Designing a minibinder against a yeast DUF866 protein

A phenylalanine sits on a strand of the target, a DUF866-domain-containing protein from Saccharomycetales, offering an aromatic ring amid many charged side chains. A 71-residue minibinder meets this surface mainly with its second helix. Every structure and binding effect described here comes from computation, not measurement.

The target sequence is: MVKFLLKASAELSNVTGLEPSDTPEHPYEYTFQIECTKCRTTHDKDIQINQYEKHEISGSRGEASFVFRCKECKHEHSASILRTNEKLSTTEDSVNDKASATILEIDARGIDFLKFIPIGEFSAVGSETNTKFADIDLSEGEWYDVDEKSNDEVSIVDVSWEISRS

The starting design is: NEEDLPPEELLALLERRREELLQEQKENAEWYANNPEEAKWYYMFSKMVAFALMMTRRRMAKTRRRIAAAQ

Structure prediction before any mutation:
């Protein structure tokens, strides 16, 4: 079993509390590029995992967020994800701080996680206004809007994602 | 790099890719219907193809906007 961490970093202006929009009613589908540690033929496409689906592991009493059997190597692979509940946030003294957070812990068997693809919706709030921003699209690495309470521009830029082995 | 293609050529490539993914989706559905002992893994493969289709459609829409803006 190998543990990975998914970390996000971004420059936030006039917004804070940036996180995936991830609820039991509308789960965030975390999209990854993966590699089988024994073969590579079954991951020519990106995979999607959410934290609420549970799938039975063959020959075990256990469950995982994701279960996969490679047609080439015939091995069953599994991974489970856990949301840490960390959010990207600024301090009260600066609305333009570069922020970072660990978003997920990933426990994997037979899978290397190579890249996170940030497709899906994120949420944040205005730093001083608490204006809610939903449906934030970070797929291009940046996002801009206007906070209607303050009439100030808000932005999320220089977004980066890192998967590290822990 | 396919993003370096002229927009009209990129759109044609993406249209072909969409057709290939739709055929794969159909073939997968038929295969798992005929192989019920393997059905527990269908959900993951179907999500993979569906995601690839969604991404292809997003890129086609973006490419069409680039073509329209150039006219």
């Amino acid at each position: 079993m190998v543990k990975f961490l998914l970390k996000a970093s971004a420059e936030l202006s006039n917004v804070t509390g940036l996180e995936p929009s991830d609820t039991p009613e509308h789960p965030y589908e975390y999209t990854f590029q993966i590699e089988c540690t024994k073969c590579r033929t079954t991951h020519d496409k990106d995979i999607q995992i959410n934290q609420y689906e549970k799938h039975e592991i063959s020959g075990s009493r256990g469950e995982a967020s994701f279960v996969f059997r490679c047609k080439e190597c015939k091995h069953e692979h599994s991974a489970s994800i856990l949301r840490t509940n960390e959010k990207l946030s600024t301090t009260e003294d600066s609305v333009n701080d570069k922020a970072s957070a660990t978003i997920l812990e990933i426990d994997a068997r037979g899978i290397d996680f190579l890249k996170f693809i940030p497709i899906g919706e994120f949420s944040a709030v205005g730093s001083e206004t608490n204006t809610k921003f939903a449906d934030i699209d970070l797929s291009e690495g940046e996002w801009y809007d206007v906070d209607e309470k303050s009439n100030d521009e808000v932005s999320i830029v220089d977004v980066s994602w890192e998967i590290s082995r822990s | 790099n396919e993003e370096d293609l002229p927009p009209e050529e990129l759109l044609a490539l993406l249209e072909r890719r969409r057709e290939e993914l739709l055929q794969e989706q159909k073939e997968n559905a038929e295969w798992y219907a005929n192989n019920p002992e393997e059905a527990k893994w269908y959900y993951m493969f179907s999500k993979m193809v569906a995601f690839a289709l969604m991404m292809t459609r997003r890129r086609m829409a973006k490419t069409r906007r680039r073509i329209a803006a150039a006219q």

Each candidate carries mutations to the binder and is compared with the current lead, initially the starting design.

1. Binder Glu24, in the first helix, forms a salt bridge with target Lys45, and binder Lys62, in the second, forms one with target Glu140. How does E24Q+K62R bind compared with the current lead? Far more weakly, by prediction. No reliable bound arrangement emerges. Glutamine gives up a charge while arginine keeps one, but their effects cannot be separated.

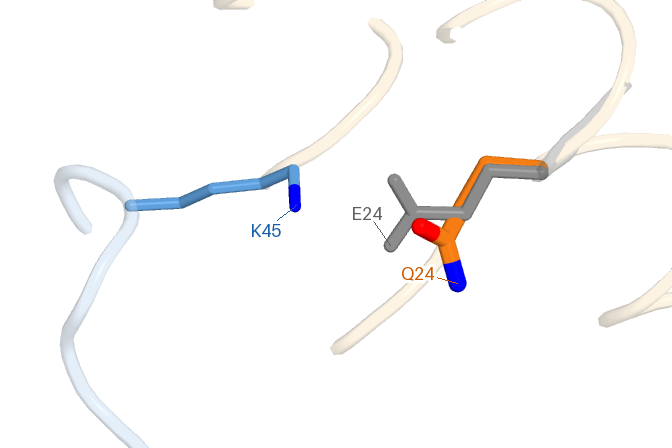
E24Q near target Lys45, with the candidate laid onto the earlier pose; old side chains are gray, new ones orange and target residues blue. Each close-up shows one of several predicted models, with close polar atoms joined by dashes; some don't hold up in repeat predictions, and the text doesn't count them.

2. Binder Trp41, in the second helix, rests on target strand residues Val67, Phe68 and Arg69. Would W41Y make a stronger or weaker binder? Stronger, the prediction says, and it becomes the current lead. Tyrosine packs against target Phe68, Arg69 and Glu76 and hydrogen-bonds to Ser58, Arg69 and Glu76. A ring tipped with a hydroxyl probably suits this partly polar patch.

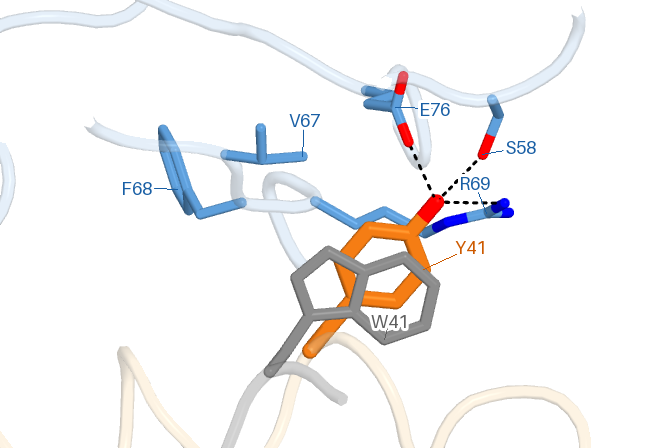
W41Y with target Ser58, Val67, Phe68, Arg69 and Glu76.

3. Binder Tyr43 lies against target loop residues Glu53 and His55, hydrogen-bonding to the glutamate. Is binding enhanced by Y43K? No, it is predicted to be greatly diminished. Lysine makes a salt bridge with target Glu53, but the ring's packing disappears, and binder Lys47 loses its contacts with target Gln48. An exposed charge pair seems a poor substitute for a well-seated ring.

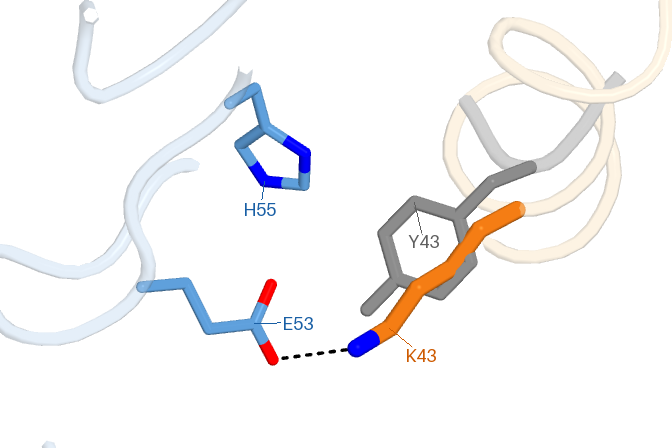
Y43K with target Glu53 and His55.

4. Binder Tyr43 covers target Glu53 and His55, while binder Phe45 leans on target Phe68 and Lys71. Would Y43S+F45S help or hurt the interaction? It is expected to hurt badly. The complex cannot be modelled with confidence. Serines offer little packing surface and favor helices poorly, and either shortcoming could matter.

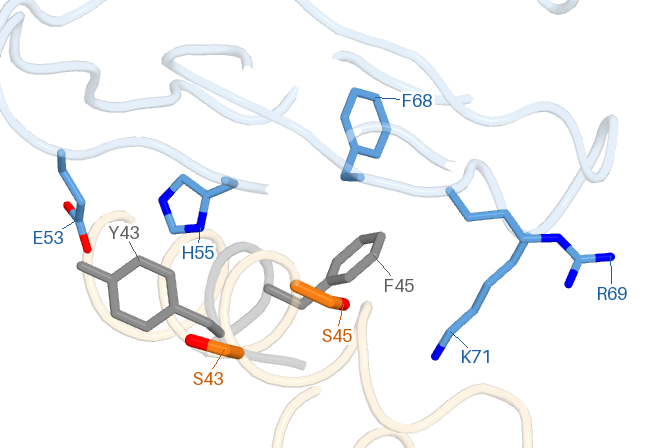
Y43S+F45S with target Glu53, His55, Phe68, Arg69 and Lys71.

5. Binder Met44 touches target His55 and Phe66, and its neighbor Phe45 touches target Phe68 and Lys71. Is M44Q+F45W worse at binding than the current lead? No, it is predicted to be better, and both mutations carry forward. Glutamine sits against target Phe66 and Phe68, while tryptophan keeps the old ring's partners and reaches target His43. The broader ring may cover more surface, though neither mutation can claim the gain alone.

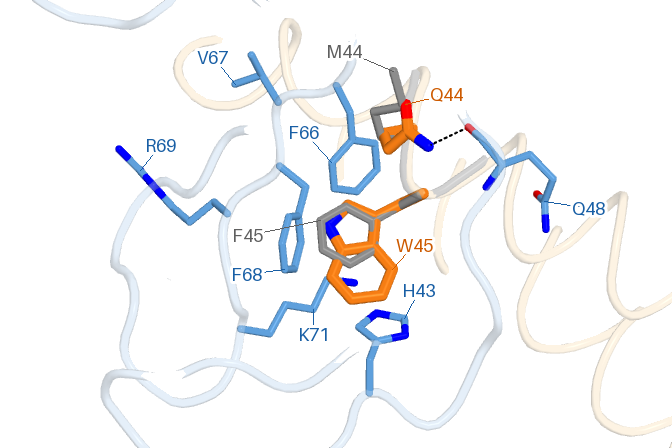
M44Q+F45W with target His43, Phe66, Phe68 and Lys71.

6. Binder Met48 nestles against target Lys45 and Ile47. Does M48I sacrifice binding strength? No, predicted strength is about preserved, and the current lead stays. Isoleucine touches the same residues, although binder Gln44 slips off target Phe68. Another medium-sized aliphatic side chain apparently serves here.

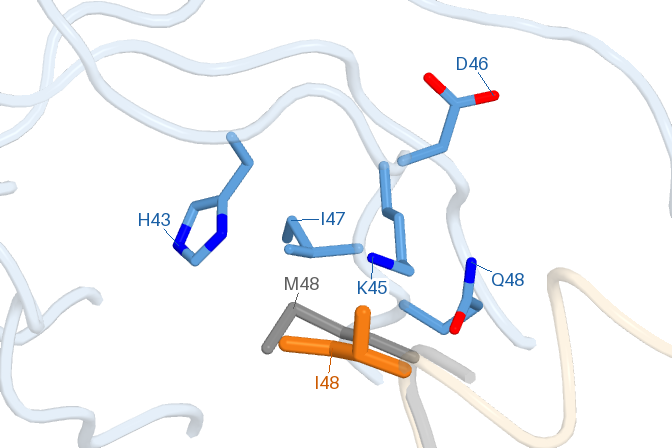
M48I with target Lys45, Asp46, Ile47 and Gln48.

7. Binder Lys47 forms salt bridges with target Glu29 and Glu53, and binder Phe51 lies across target Thr31, Gln48 and Ile119. How does K47A+F51L compare with the current lead? It is modelled as binding far more weakly. Alanine makes no lasting contact, leucine shifts to target Asp46, Ile47 and Gln48, and binder Tyr43 leaves target Glu53. The lost charge, the lost ring or both could be responsible.

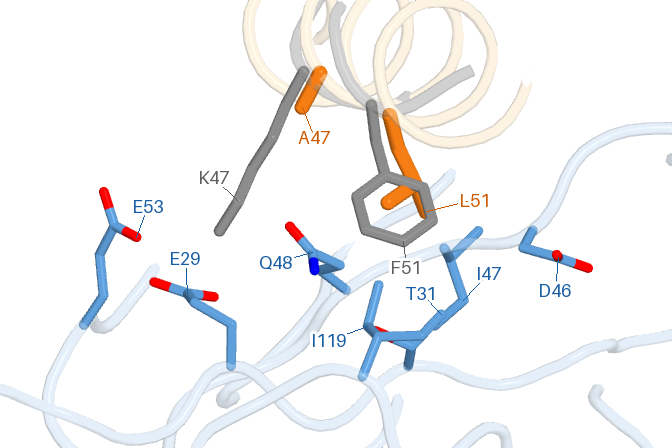
K47A+F51L with target Glu29, Thr31, Gln48, Glu53 and Ile119.

8. Binder Lys47 supplies a positive charge to target Glu29 and Glu53. If K47E were made, would the binder be stronger or weaker? Much weaker, as computed. The glutamate only grazes target Gln48, binder Tyr43 loses target Glu53, and binder Tyr41 loses target Phe68. Placing an acid among acids likely replaces attraction with repulsion and unsettles neighboring contacts.

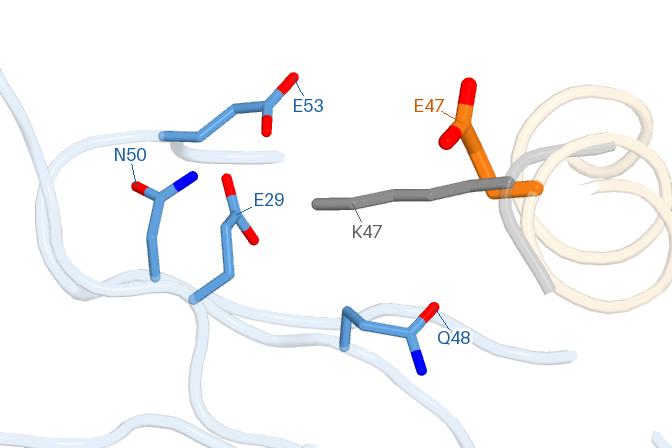
K47E with target Glu29, Gln48, Asn50 and Glu53.

9. Binder Lys40 hydrogen-bonds to target Ser58 and the backbone of Glu56, and pairs with Glu76; binder Tyr43 rests on target Glu53 and His55. Does K40S+Y43E enhance binding? No, predicted binding is diminished. Neither new residue holds a contact, and binder Lys47 loses target Glu29. Making the binder more negative probably suits this acidic region poorly, though the contacts do not explain why the drop is milder than with Y43K.

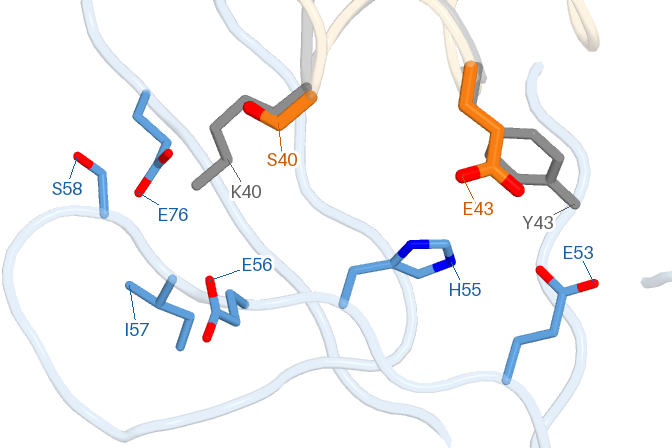
K40S+Y43E with target Glu53, His55, Glu56, Ser58 and Glu76.

10. Binder Glu24 pairs with target Lys45, and binder Lys47 with target Glu29 and Glu53. Would E24M+K47P help or hurt? Hurt, and severely, according to the prediction. No trustworthy pose is found. Both mutations remove a charge, and proline, lacking a backbone amide hydrogen, may also distort the second helix.

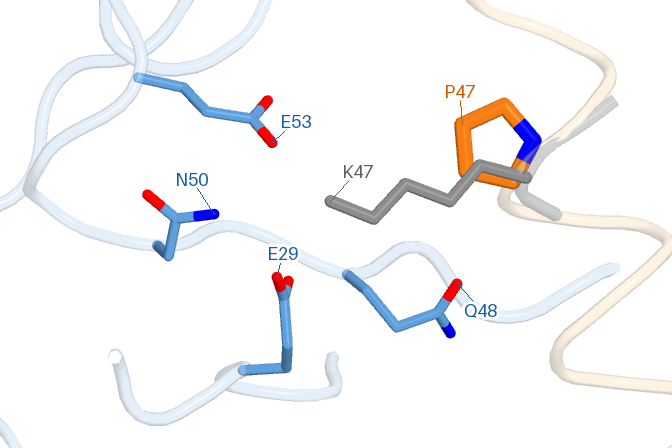
K47P near target Glu29, Gln48, Asn50 and Glu53, with the candidate laid onto the earlier pose.

11. Binder Gln44 contacts target Phe66 and Phe68, and binder Met48 contacts target Lys45 and Ile47. Is Q44H+M48I a worse binder than the current lead? Yes, far worse in the model. Histidine finds no stable partner, and isoleucine merely brushes target Gln48. Since M48I alone changes little, suspicion falls on the histidine or on the combination.

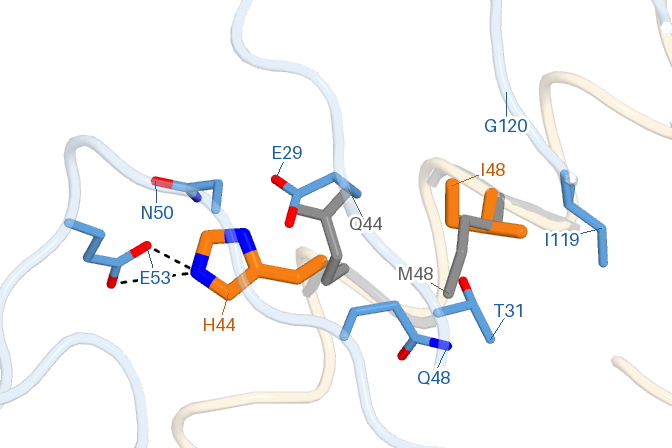
Q44H+M48I with target Glu29, Thr31, Gln48, Glu53 and Ile119, the old binder laid onto the new pose.

12. Binder Val49 touches target Lys45, while binder Arg57 has no lasting contact with the target. Does V49F+R57E sacrifice binding strength? No, predicted strength improves, and this candidate becomes the current lead. Phenylalanine also packs on target Lys45, and Glu57 stays out of contact. Elsewhere, binder Met48 gains target Phe68, binder Phe51 gains target Asp46, and binder Arg58 pairs with target Asp137. A ring may cover the lysine's hydrocarbon stem better, but an indirect effect of R57E is also possible.

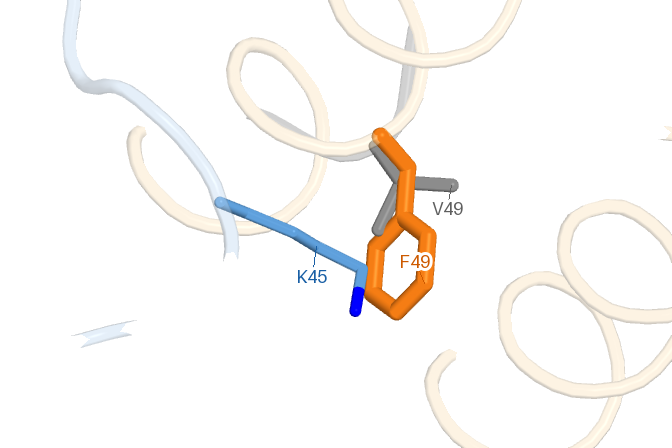
V49F with target Lys45.

13. Binder Met55 rests on target Ile119, and binder Arg58 makes a salt bridge with target Asp137 and a hydrogen bond to Ser139. How does M55A+R58K bind relative to the current lead? More weakly, by prediction. Neither replacement keeps a steady contact, and a new hydrogen bond from binder Gln44 to the backbone of target Gln48 evidently does not compensate. Either lost interaction could account for the drop.

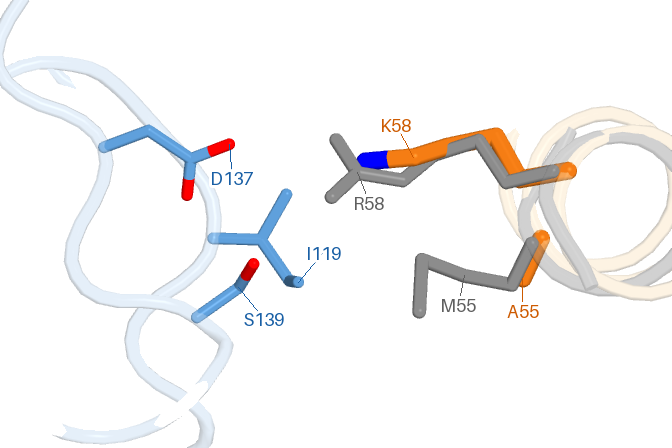
M55A+R58K with target Ile119, Asp137 and Ser139.

14. Binder Ala39, near the start of the second helix, makes no persistent contact with the target. Would A39S give a stronger or weaker binder? Neither; the predicted binding is comparable, and the current lead stays. Serine is equally uninvolved, so its hydroxyl presumably has no target partner within reach.

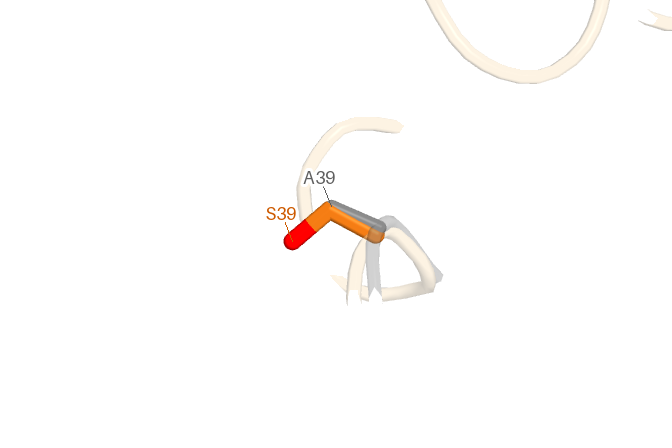
A39S, with no target residue close enough to be drawn.

15. Binder Met48 now fits against target Lys45, Ile47 and Phe68. Is binding enhanced by M48W? No, it is expected to fall sharply. Tryptophan packs on target Lys45 and Asp46 and hydrogen-bonds to the Asp46 backbone, but leaves Ile47 and Phe68. Binder Glu24 loses target Lys45, and binder Tyr43 loses target Glu53. Given that isoleucine is tolerated, the large ring probably overfills this spot and displaces the helix.

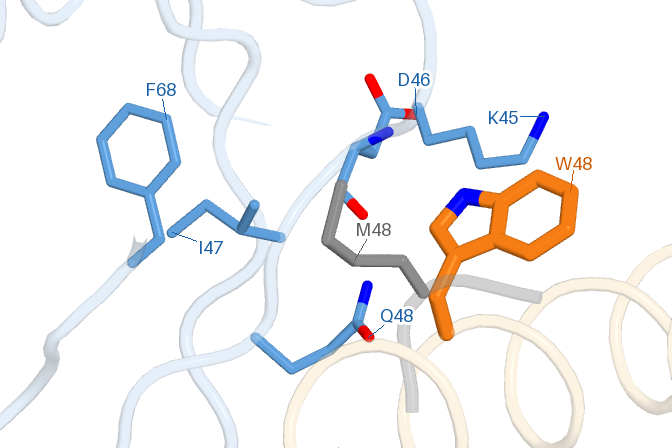
M48W with target Lys45, Asp46, Ile47, Gln48 and Phe68.

16. Binder Leu21, in the first helix, just skims target Lys45, and binder Gln44 lies on target Phe66. Would L21F+Q44H help or hurt? Hurt, the prediction says. Phenylalanine settles on target Lys45 and histidine on target His55 and Phe66, yet binder Tyr43 stops packing on target Glu53, and binder Arg58 loses target Asp137 and Ser139. Both candidates carrying His44 fare worse, which suggests a poor fit, although it is never tested alone.

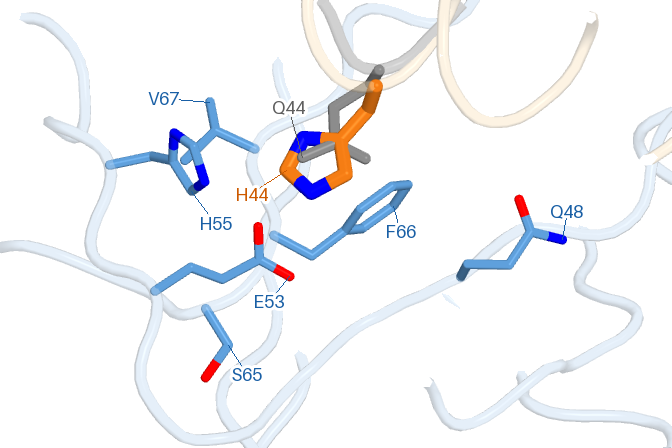
Q44H with target Gln48, Glu53, His55 and Phe66.

17. Binder Arg58 reaches target Asp137 and Ser139, both in a loop. Is R58L worse at binding than the current lead? No, the two are predicted to be comparable, and the current lead is retained. Leucine makes no steady contact, while binder Met48 picks up target His43. The arginine's links at the rim seem dispensable, which points toward M55A, without isolating it, as the problem in candidate 13.

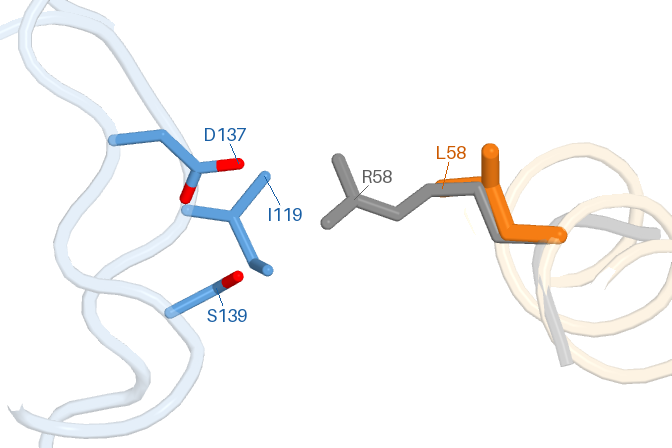
R58L with target Ile119, Asp137 and Ser139.

18. Binder Lys47 pairs with target Glu29 and Glu53, and binder Met48 contacts target Lys45, Ile47 and Phe68. Does K47Y+M48F sacrifice binding strength? Yes, a great deal of predicted strength is lost. Tyrosine packs on and hydrogen-bonds to target Glu53 but cannot form salt bridges, and phenylalanine retains only target Lys45. Binder Tyr41 also loses its hydrogen bond to target Ser58. Lost charge and excess bulk are both plausible causes, echoing K47E and M48W.

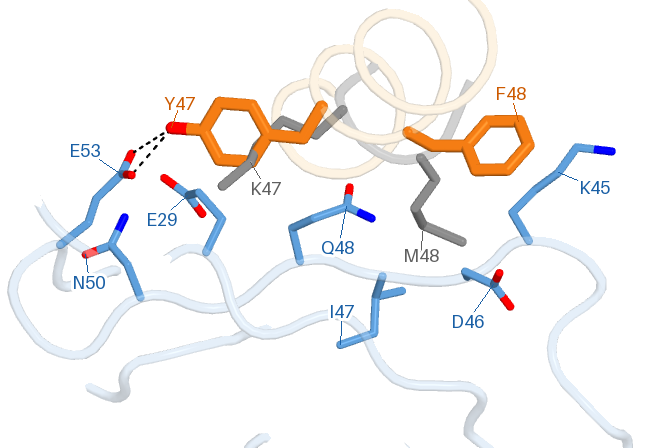
K47Y+M48F with target Glu29, Lys45, Ile47, Gln48 and Glu53.

The best design overall is candidate 12, which carries W41Y+M44Q+F45W+V49F+R57E. It is predicted to bind far better than the starting design, with a confidently modelled interface.

Its sequence is: NEEDLPPEELLALLERRREELLQEQKENAEWYANNPEEAKYYYQWSKMFAFALMMTERRMAKTRRRIAAAQ

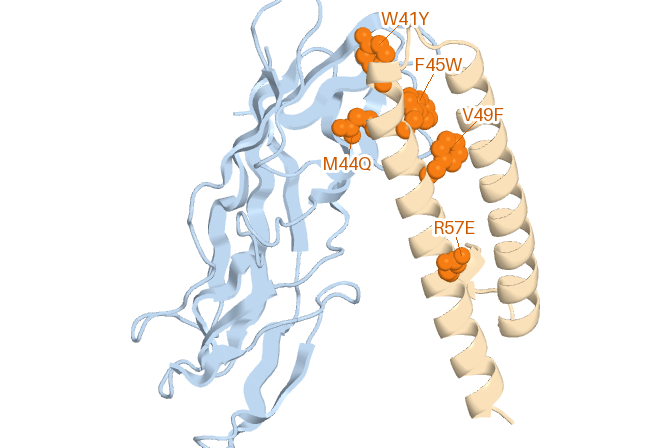
The whole final complex, with the target pale blue, the binder pale orange and the side chains that differ from the start as orange spheres.

What does this target want from a binder? The predictions favor a helix that combines aromatic packing with well-placed positive charge. Binder position 41 prefers tyrosine to tryptophan, covering target Phe68 and Arg69 while bonding to Ser58 and Glu76. Position 43 does best with tyrosine against target Glu53 and His55, position 47 with lysine facing target Glu29 and Glu53, and position 48 with a medium aliphatic side chain beside target Lys45 and Ile47.

Evidence from paired mutations is less direct. It favors binder Gln44 with Trp45 around target Phe66, Phe68 and Lys71, and binder Phe49 on target Lys45, accompanied by Glu57. It also supports keeping binder Phe51 and Met55 over target Ile119, Lys40 near target Glu76, and Glu24 near target Lys45. Binder positions 39 and 58 appear more forgiving.

The predictions argue against removing the ring at binder position 43, removing or reversing the charge at 47, placing an aromatic ring at 48 and, less certainly, using histidine at 44. A new salt bridge or hydrogen bond is unlikely to pay off if the surrounding packing is lost in making it.